# Fitting an antibody to a helix of leucines and charges

How does a binder cover a greasy patch that is hemmed in by charge? The target, a DUF2188 domain-containing protein from Rhizobiaceae, presents a helix on which leucines sit beside lysine and arginine. Burying leucines is generally favorable, but burying a charge without a partner is costly.

Target sequence: MEKCFDIIPHSSGWIYVIDGKASASYPSYSLALKAARLHALRETDTLRRIVFRRQELNGQMIAVKPEGSRPAV

Starting antibody Fv: VH: QVQLVQSGAEVKKPGASVKVSCKASGYQFLLDLIHWVRQAPGQGLEWMGRIIVAFDATKYAPRLQDRVTMTRDTSTSTVYMELSSLRSEDTAVYYCARADIDDGGSIDVWGQGTTVTVSS VL: DVVMTQSPLSLPVTLGQPASISCKSSQSLVDDDGDNYLNWFQQRPGQSPRRLIYNASTRASGVPDRFSGSGSGTDFTLKISRVEAEDVGVYYCMQNFQLPDTFGQGTRLEIK

Binder residues are marked HC (heavy chain) or LC (light chain) and numbered sequentially along each chain, and unmarked residues belong to the target. Every structure and binding outcome here is computed rather than measured.

At the start, HC Leu31, HC Ile52, HC Phe55 and HC Ile101 gather around the target's Leu38, while HC Asp100 and HC Asp102 form salt bridges with Lys34.

## Round 1: HC R50P/LC Y37E

Q: Please excuse the basic question, but what does HC R50P/LC Y37E do to predicted affinity?

A: Reduces it sharply. HC Arg50 in CDR-H2 only grazes Leu41, and LC Tyr37 in CDR-L1 has no steady contact, yet the variant cannot be placed confidently. Proline may distort the backbone, though neither replacement is tested alone. The starting design remains the current lead.

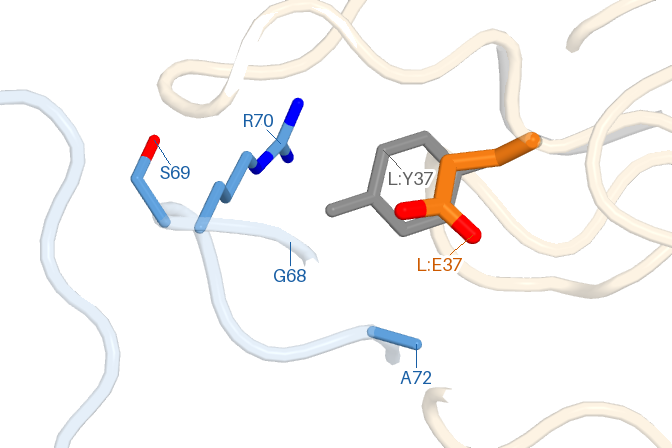
LC Y37E is overlaid on the earlier pose near Gly68, Ser69 and Arg70, with the old side chain gray, the new one orange and target residues blue. These views use one predicted model apiece and draw its polar contacts as dashes; the text goes by what most predictions agree on, which may be fewer bonds.

## Round 2: HC I101V

Q: What would you expect if HC I101V were applied to the binder?

A: Expect stronger binding, probably. This CDR-H3 residue loses a methylene, keeps its contacts with Lys34, Arg37 and Leu38, and adds Leu47. The pose shifts: HC Leu33 leaves Leu38, HC Arg50 pairs with Asp45, and CDR-L1 meets Arg48. The smaller side chain may let the antibody settle more comfortably. This becomes the current lead.

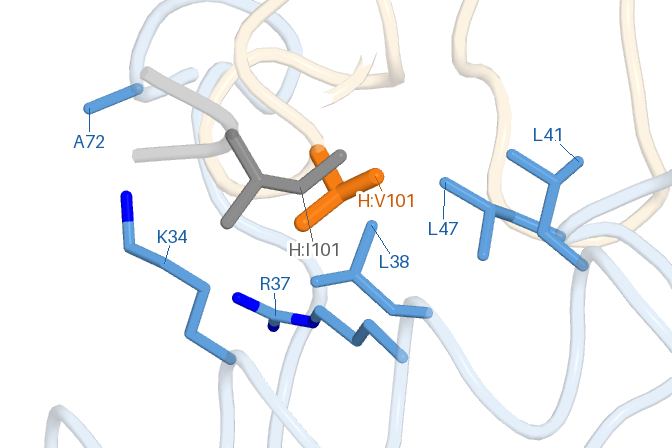
HC I101V is shown with Lys34, Arg37, Leu38, Leu41 and Leu47.

## Round 3: HC D32Q/G105P

Q: Consider HC D32Q/G105P. Does it raise, lower, or preserve predicted binding?

A: Raises it, and both replacements are carried forward. HC position 32 in CDR-H1 has no steady contact before or after. In CDR-H3, a glycine that brushes Leu47 becomes a proline resting on Leu41, and HC Asp102 gains a backbone hydrogen bond with Glu67. Proline plausibly stiffens the loop, but the credit cannot be divided.

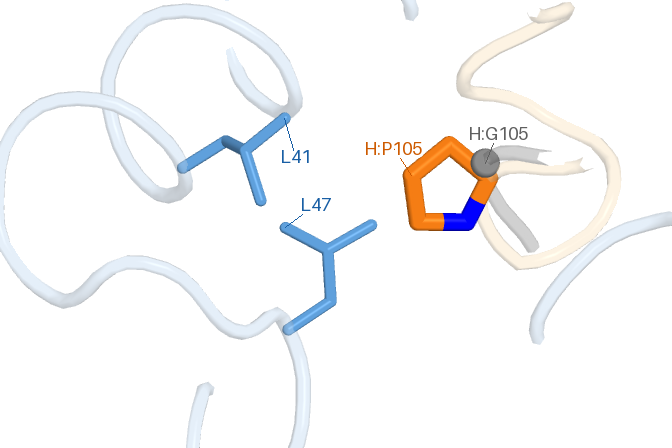
HC G105P is shown beside Leu41 and Leu47.

## Round 4: HC P105F

Q: What does HC P105F do to predicted affinity?

A: Reduces it. The ring reaches Arg37 and Leu47 as well as Leu41, but the pose shifts, breaking the salt bridges from HC Arg50 to Asp45 and HC Asp100 to Lys34. The extra bulk seems to cost more than it earns, so proline stays.

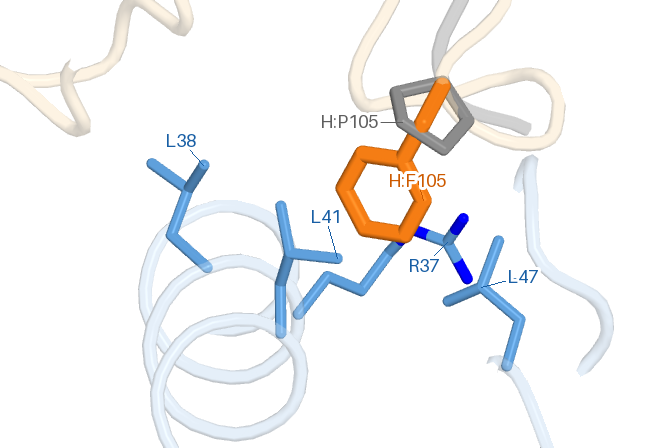
HC P105F is shown among Arg37, Leu38, Leu41 and Leu47.

## Round 5: HC P105S/LC D33I

Q: What would you expect from HC P105S/LC D33I?

A: Expect weaker binding, likely. Serine trades proline's packing against Leu41 for a hydrogen bond to Glu67, while LC position 33 in CDR-L1 stays on the fringe near Lys65. A polar contact may be a poor substitute for the nonpolar one, though either replacement could be responsible. Neither is kept.

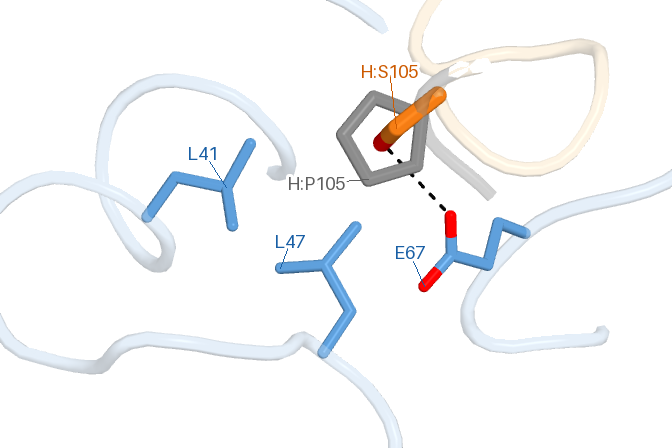
HC P105S is shown with Leu41, Leu47 and Glu67.

## Round 6: HC L31R/LC Y37A

Q: Consider HC L31R/LC Y37A. Does modelled binding rise, fall, or hold?

A: It falls steeply, and no reliable pose emerges. In the current lead, HC Leu31 in CDR-H1 nestles against the target's Leu31, Lys34, Ala35 and Leu38, and LC Tyr37 lies against Arg48. Arginine probably suits that greasy, lysine-flanked patch poorly, and alanine removes the tyrosine ring.

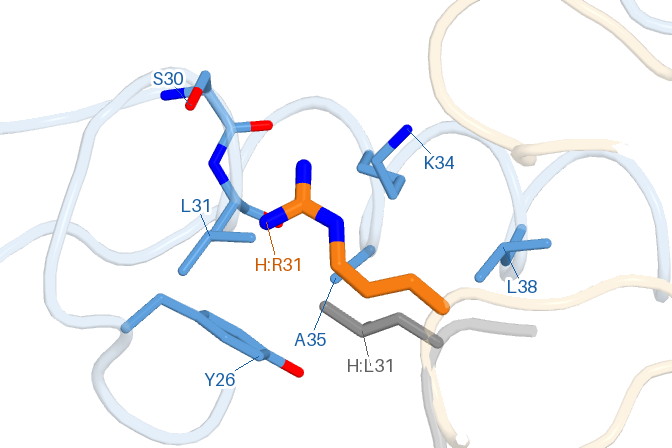
HC L31R is overlaid on the earlier pose beside the target's Leu31, Lys34, Ala35 and Leu38.

## Round 7: HC V101E

Q: A simple question: what does HC V101E do to predicted affinity?

A: Reduces it greatly. Glutamate forms a salt bridge with Lys34 but gives up valine's packing against Arg37, Leu38 and Leu41. The pose shifts, and HC Asp100 and HC Asp102 lose their own bridges to Lys34. The new acid appears to compete for a charge that already has partners.

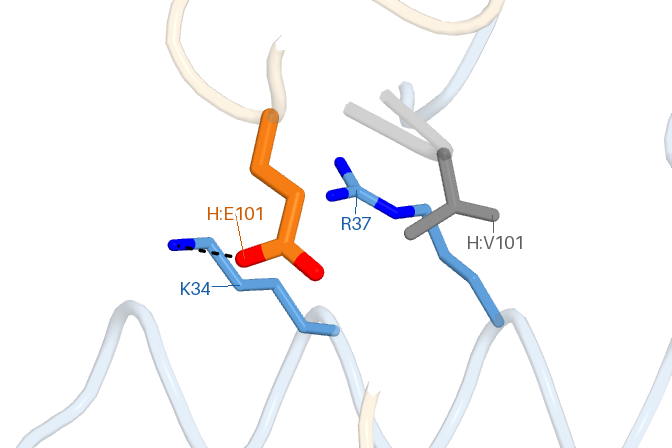
HC V101E is shown near Lys34 and Arg37, with the old binder overlaid on the new pose.

## Round 8: HC Y27I/LC F97Q

Q: What would you expect if the current lead received HC Y27I/LC F97Q?

A: Expect weaker binding. HC position 27 in CDR-H1 loses only a glancing touch on the target's Leu31. LC Phe97 in CDR-L3 lies against Arg48 and hydrogen-bonds to it through the backbone, whereas glutamine hardly reaches it. That looks like the larger loss, though it is not isolated.

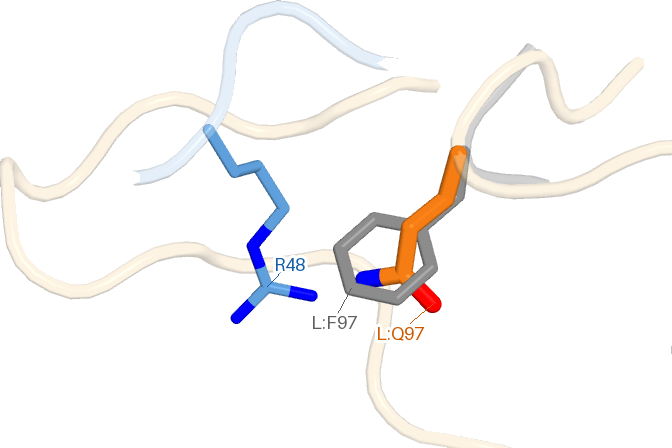
LC F97Q is shown beside Arg48.

## Round 9: HC I52L

Q: Consider HC I52L. Does it raise, lower, or preserve computed binding?

A: Lowers it, by a lot. HC Ile52 in CDR-H2 fits against Leu38, Leu41 and Arg42. Leucine loses Leu38, the pose shifts, and HC Arg50 no longer pairs with Asp45. The side chains are isomers, so the position of the branch seems to matter.

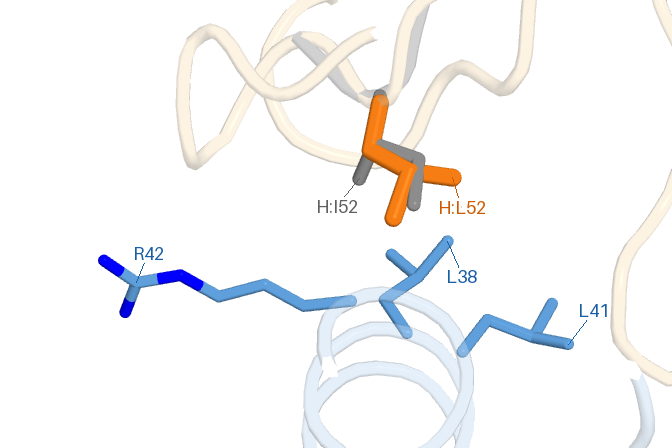
HC I52L is shown against Leu38, Leu41 and Arg42.

## Round 10: HC Y27T

Q: What does HC Y27T do to predicted affinity?

A: Leaves it about the same, and the current lead stands. The faint contact with the target's Leu31 disappears, as does a hydrogen bond from LC Thr58 to Gly68. The tyrosine seems dispensable, which points toward LC F97Q as the trouble in round 8.

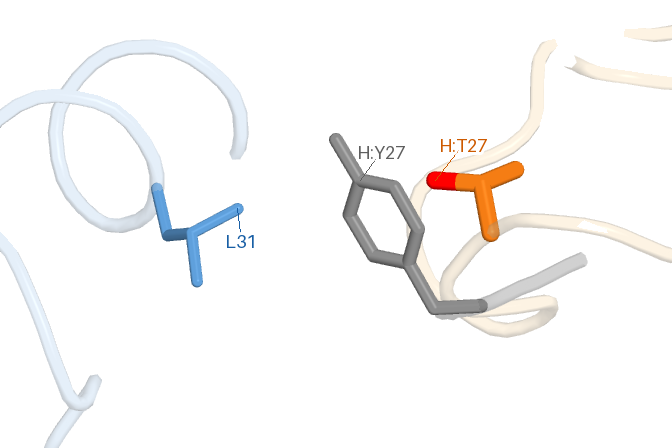
HC Y27T is shown near the target's Leu31.

## Round 11: HC Y27H/L31W

Q: What would you expect from HC Y27H/L31W?

A: Expect much weaker binding. Histidine makes no steady contact, while tryptophan keeps leucine's partners and adds Tyr26. Elsewhere, HC Arg50 loses its bridge to Asp45, and LC Asp31 leaves Arg48. The large ring may disturb the fit further along the interface.

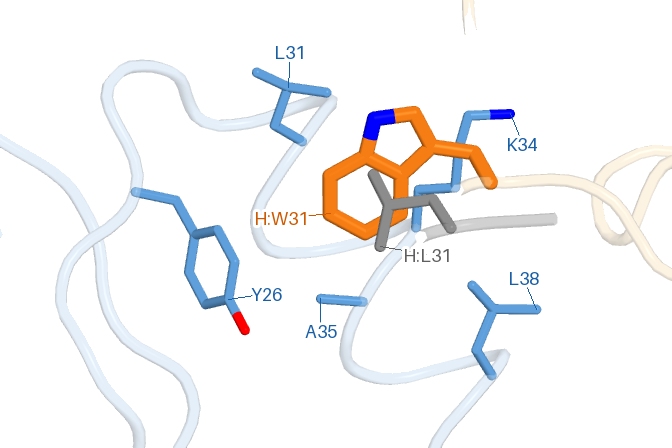
HC L31W is shown with the target's Tyr26, Leu31, Lys34, Ala35 and Leu38.

## Round 12: HC L31E

Q: Consider HC L31E. Does predicted binding rise, fall, or hold?

A: It falls a long way. Glutamate touches Lys34 without forming a salt bridge and abandons the target's Leu31, Ala35 and Leu38. This lone replacement suggests that the patch needs nonpolar cover, despite the positive charge next door.

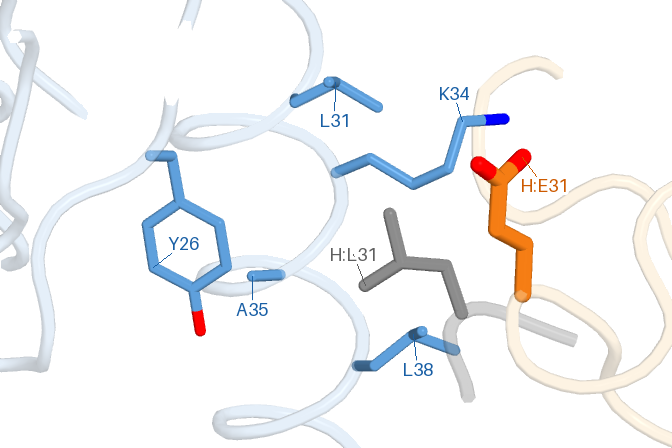
HC L31E is shown with the target's Leu31, Lys34, Ala35 and Leu38.

## Round 13: HC L31I/K59I

Q: And what does HC L31I/K59I do to modelled affinity?

A: Reduces it sharply. HC Ile31 only skims the patch that leucine fills. In CDR-H2, HC Ile59 still touches Asp45 but cannot make lysine's salt bridge. Poorer shape, lost charge or both could account for the drop.

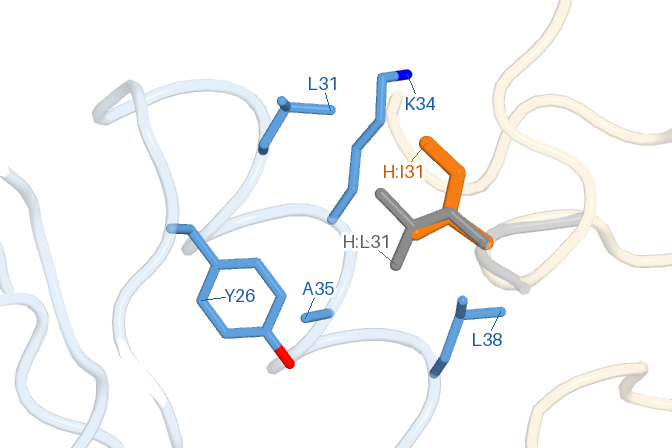
HC L31I is shown with the target's Leu31, Lys34, Ala35 and Leu38.

## Round 14: LC Y54S/F97Q

Q: What would you expect if LC Y54S/F97Q were applied?

A: Expect weaker binding, likely. Serine loses the framework tyrosine's contact with Gly68. Glutamine rests against Arg48 this time, but the backbone hydrogen bond is again missing. Both variants carrying LC F97Q fall behind, which is suggestive, though each has a second replacement.

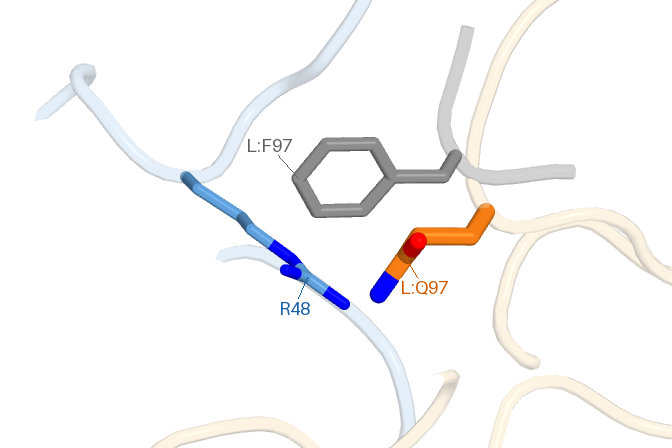
LC F97Q is shown next to Arg48.

## Round 15: HC D103G/LC L99W

Q: Consider HC D103G/LC L99W. Does it raise, lower, or preserve predicted binding?

A: Lowers it greatly. In CDR-H3, an aspartate that grazes Glu67 becomes a glycine with a backbone hydrogen bond to Gly68. In CDR-L3, tryptophan touches Asp45 as leucine does. Yet HC Arg50 loses its bridge to Asp45, and HC Asp100 its bridge to Lys34, perhaps through crowding or a looser loop.

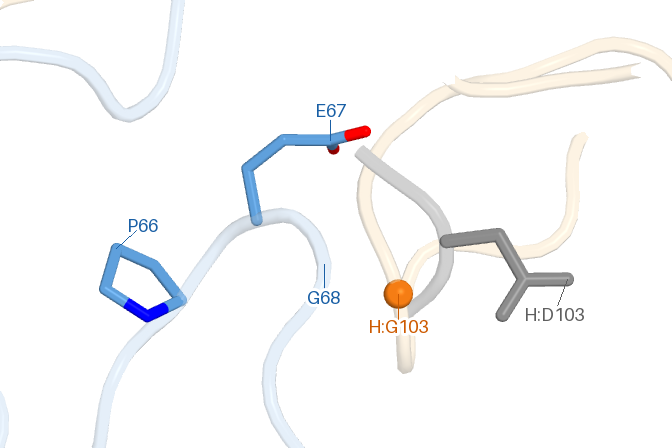
HC D103G is shown beside Pro66, Glu67 and Gly68.

## Round 16: HC A54I/LC F97Y

Q: Back to basics: what does HC A54I/LC F97Y do to predicted affinity?

A: Raises it, and both replacements enter the current lead. HC Ala54 in CDR-H2 has no steady contact, whereas isoleucine reaches Leu38. LC Tyr97 keeps phenylalanine's packing and backbone hydrogen bond with Arg48. Added cover for Leu38 is a plausible reason, but the tyrosine may also contribute.

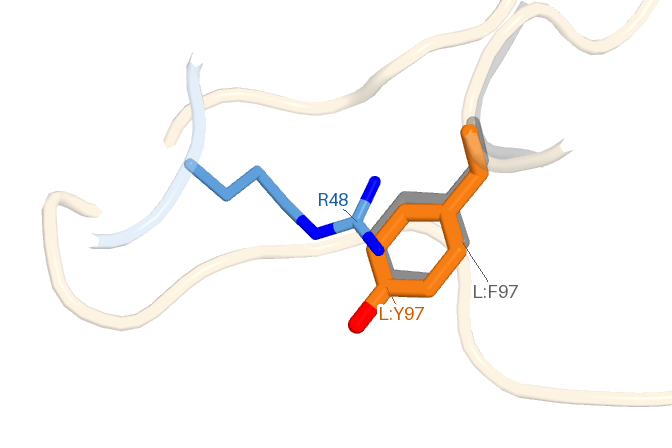
LC F97Y is shown beside Arg48.

## Round 17: HC I52D

Q: What would you expect from HC I52D?

A: Expect far weaker binding. Isoleucine's fit against Leu38, Leu41 and Arg42 gives way to a complex with no dependable pose. Putting a carboxylate against leucines probably costs more than any attraction to Arg42 repays.

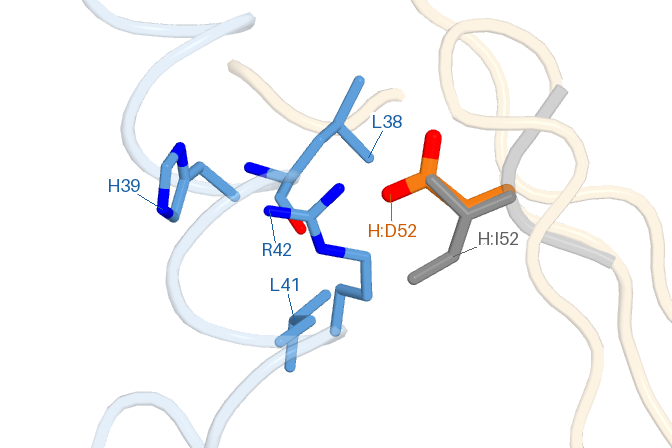
HC I52D is overlaid on the earlier pose near Leu38, His39, Leu41 and Arg42.

## Round 18: HC A57V/D102T

Q: Consider HC A57V/D102T. Does computed binding rise, fall, or hold?

A: It falls, so the current lead stands. Valine in CDR-H2 touches Arg42 as alanine does. Threonine makes a backbone hydrogen bond to Arg37 but forfeits aspartate's salt bridges with Lys34 and Arg37 and its backbone bond with Glu67. The missing charge is the likelier cause.

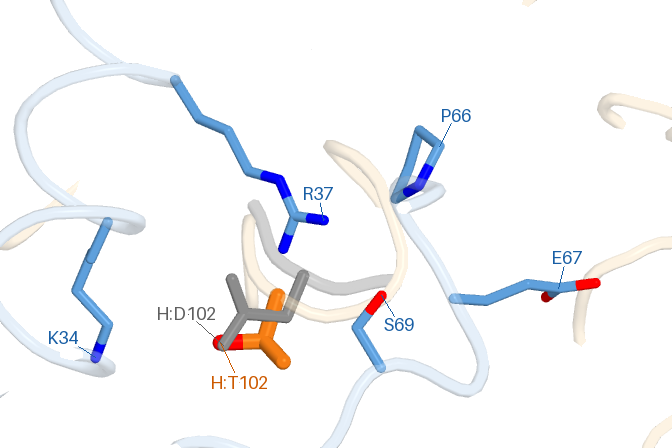
HC D102T is shown with Lys34, Arg37 and Glu67.

## What this target wants from a binder

The best design overall comes from round 16 and carries HC D32Q/A54I/I101V/G105P with LC F97Y. It is predicted to bind far better than the start, with a confidently modelled interface.

Final sequence: VH: QVQLVQSGAEVKKPGASVKVSCKASGYQFLLQLIHWVRQAPGQGLEWMGRIIVIFDATKYAPRLQDRVTMTRDTSTSTVYMELSSLRSEDTAVYYCARADVDDGPSIDVWGQGTTVTVSS VL: DVVMTQSPLSLPVTLGQPASISCKSSQSLVDDDGDNYLNWFQQRPGQSPRRLIYNASTRASGVPDRFSGSGSGTDFTLKISRVEAEDVGVYYCMQNYQLPDTFGQGTRLEIK

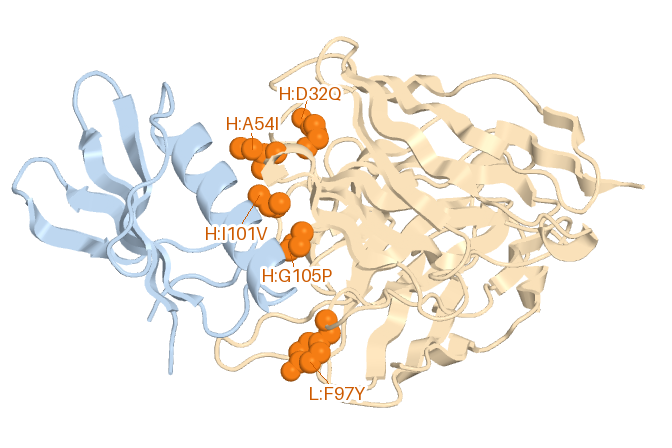
The whole final complex shows the target in pale blue and the binder in pale orange, with side chains that differ from the start as orange spheres.

The predictions favor a closely fitted nonpolar center over Leu38 and Leu41. That means leucine at HC 31, isoleucine at HC 52, valine at HC 101 and proline at HC 105, supported by HC Ile54 and HC Phe55.

Around that center, they favor matched charges: HC Asp100 and HC Asp102 for Lys34, the latter also for Arg37, and HC Arg50 and HC Lys59 for Asp45. Aromatic rings at LC 37 and LC 97 appear to suit Arg48.

They argue against putting charge in the center, even beside an opposite one, and against large rings at HC 31 or HC 105, whose added contacts come with lost salt bridges elsewhere. Even exchanging leucine and isoleucine deserves caution, because in these models the helix appears sensitive to shape as well as greasiness.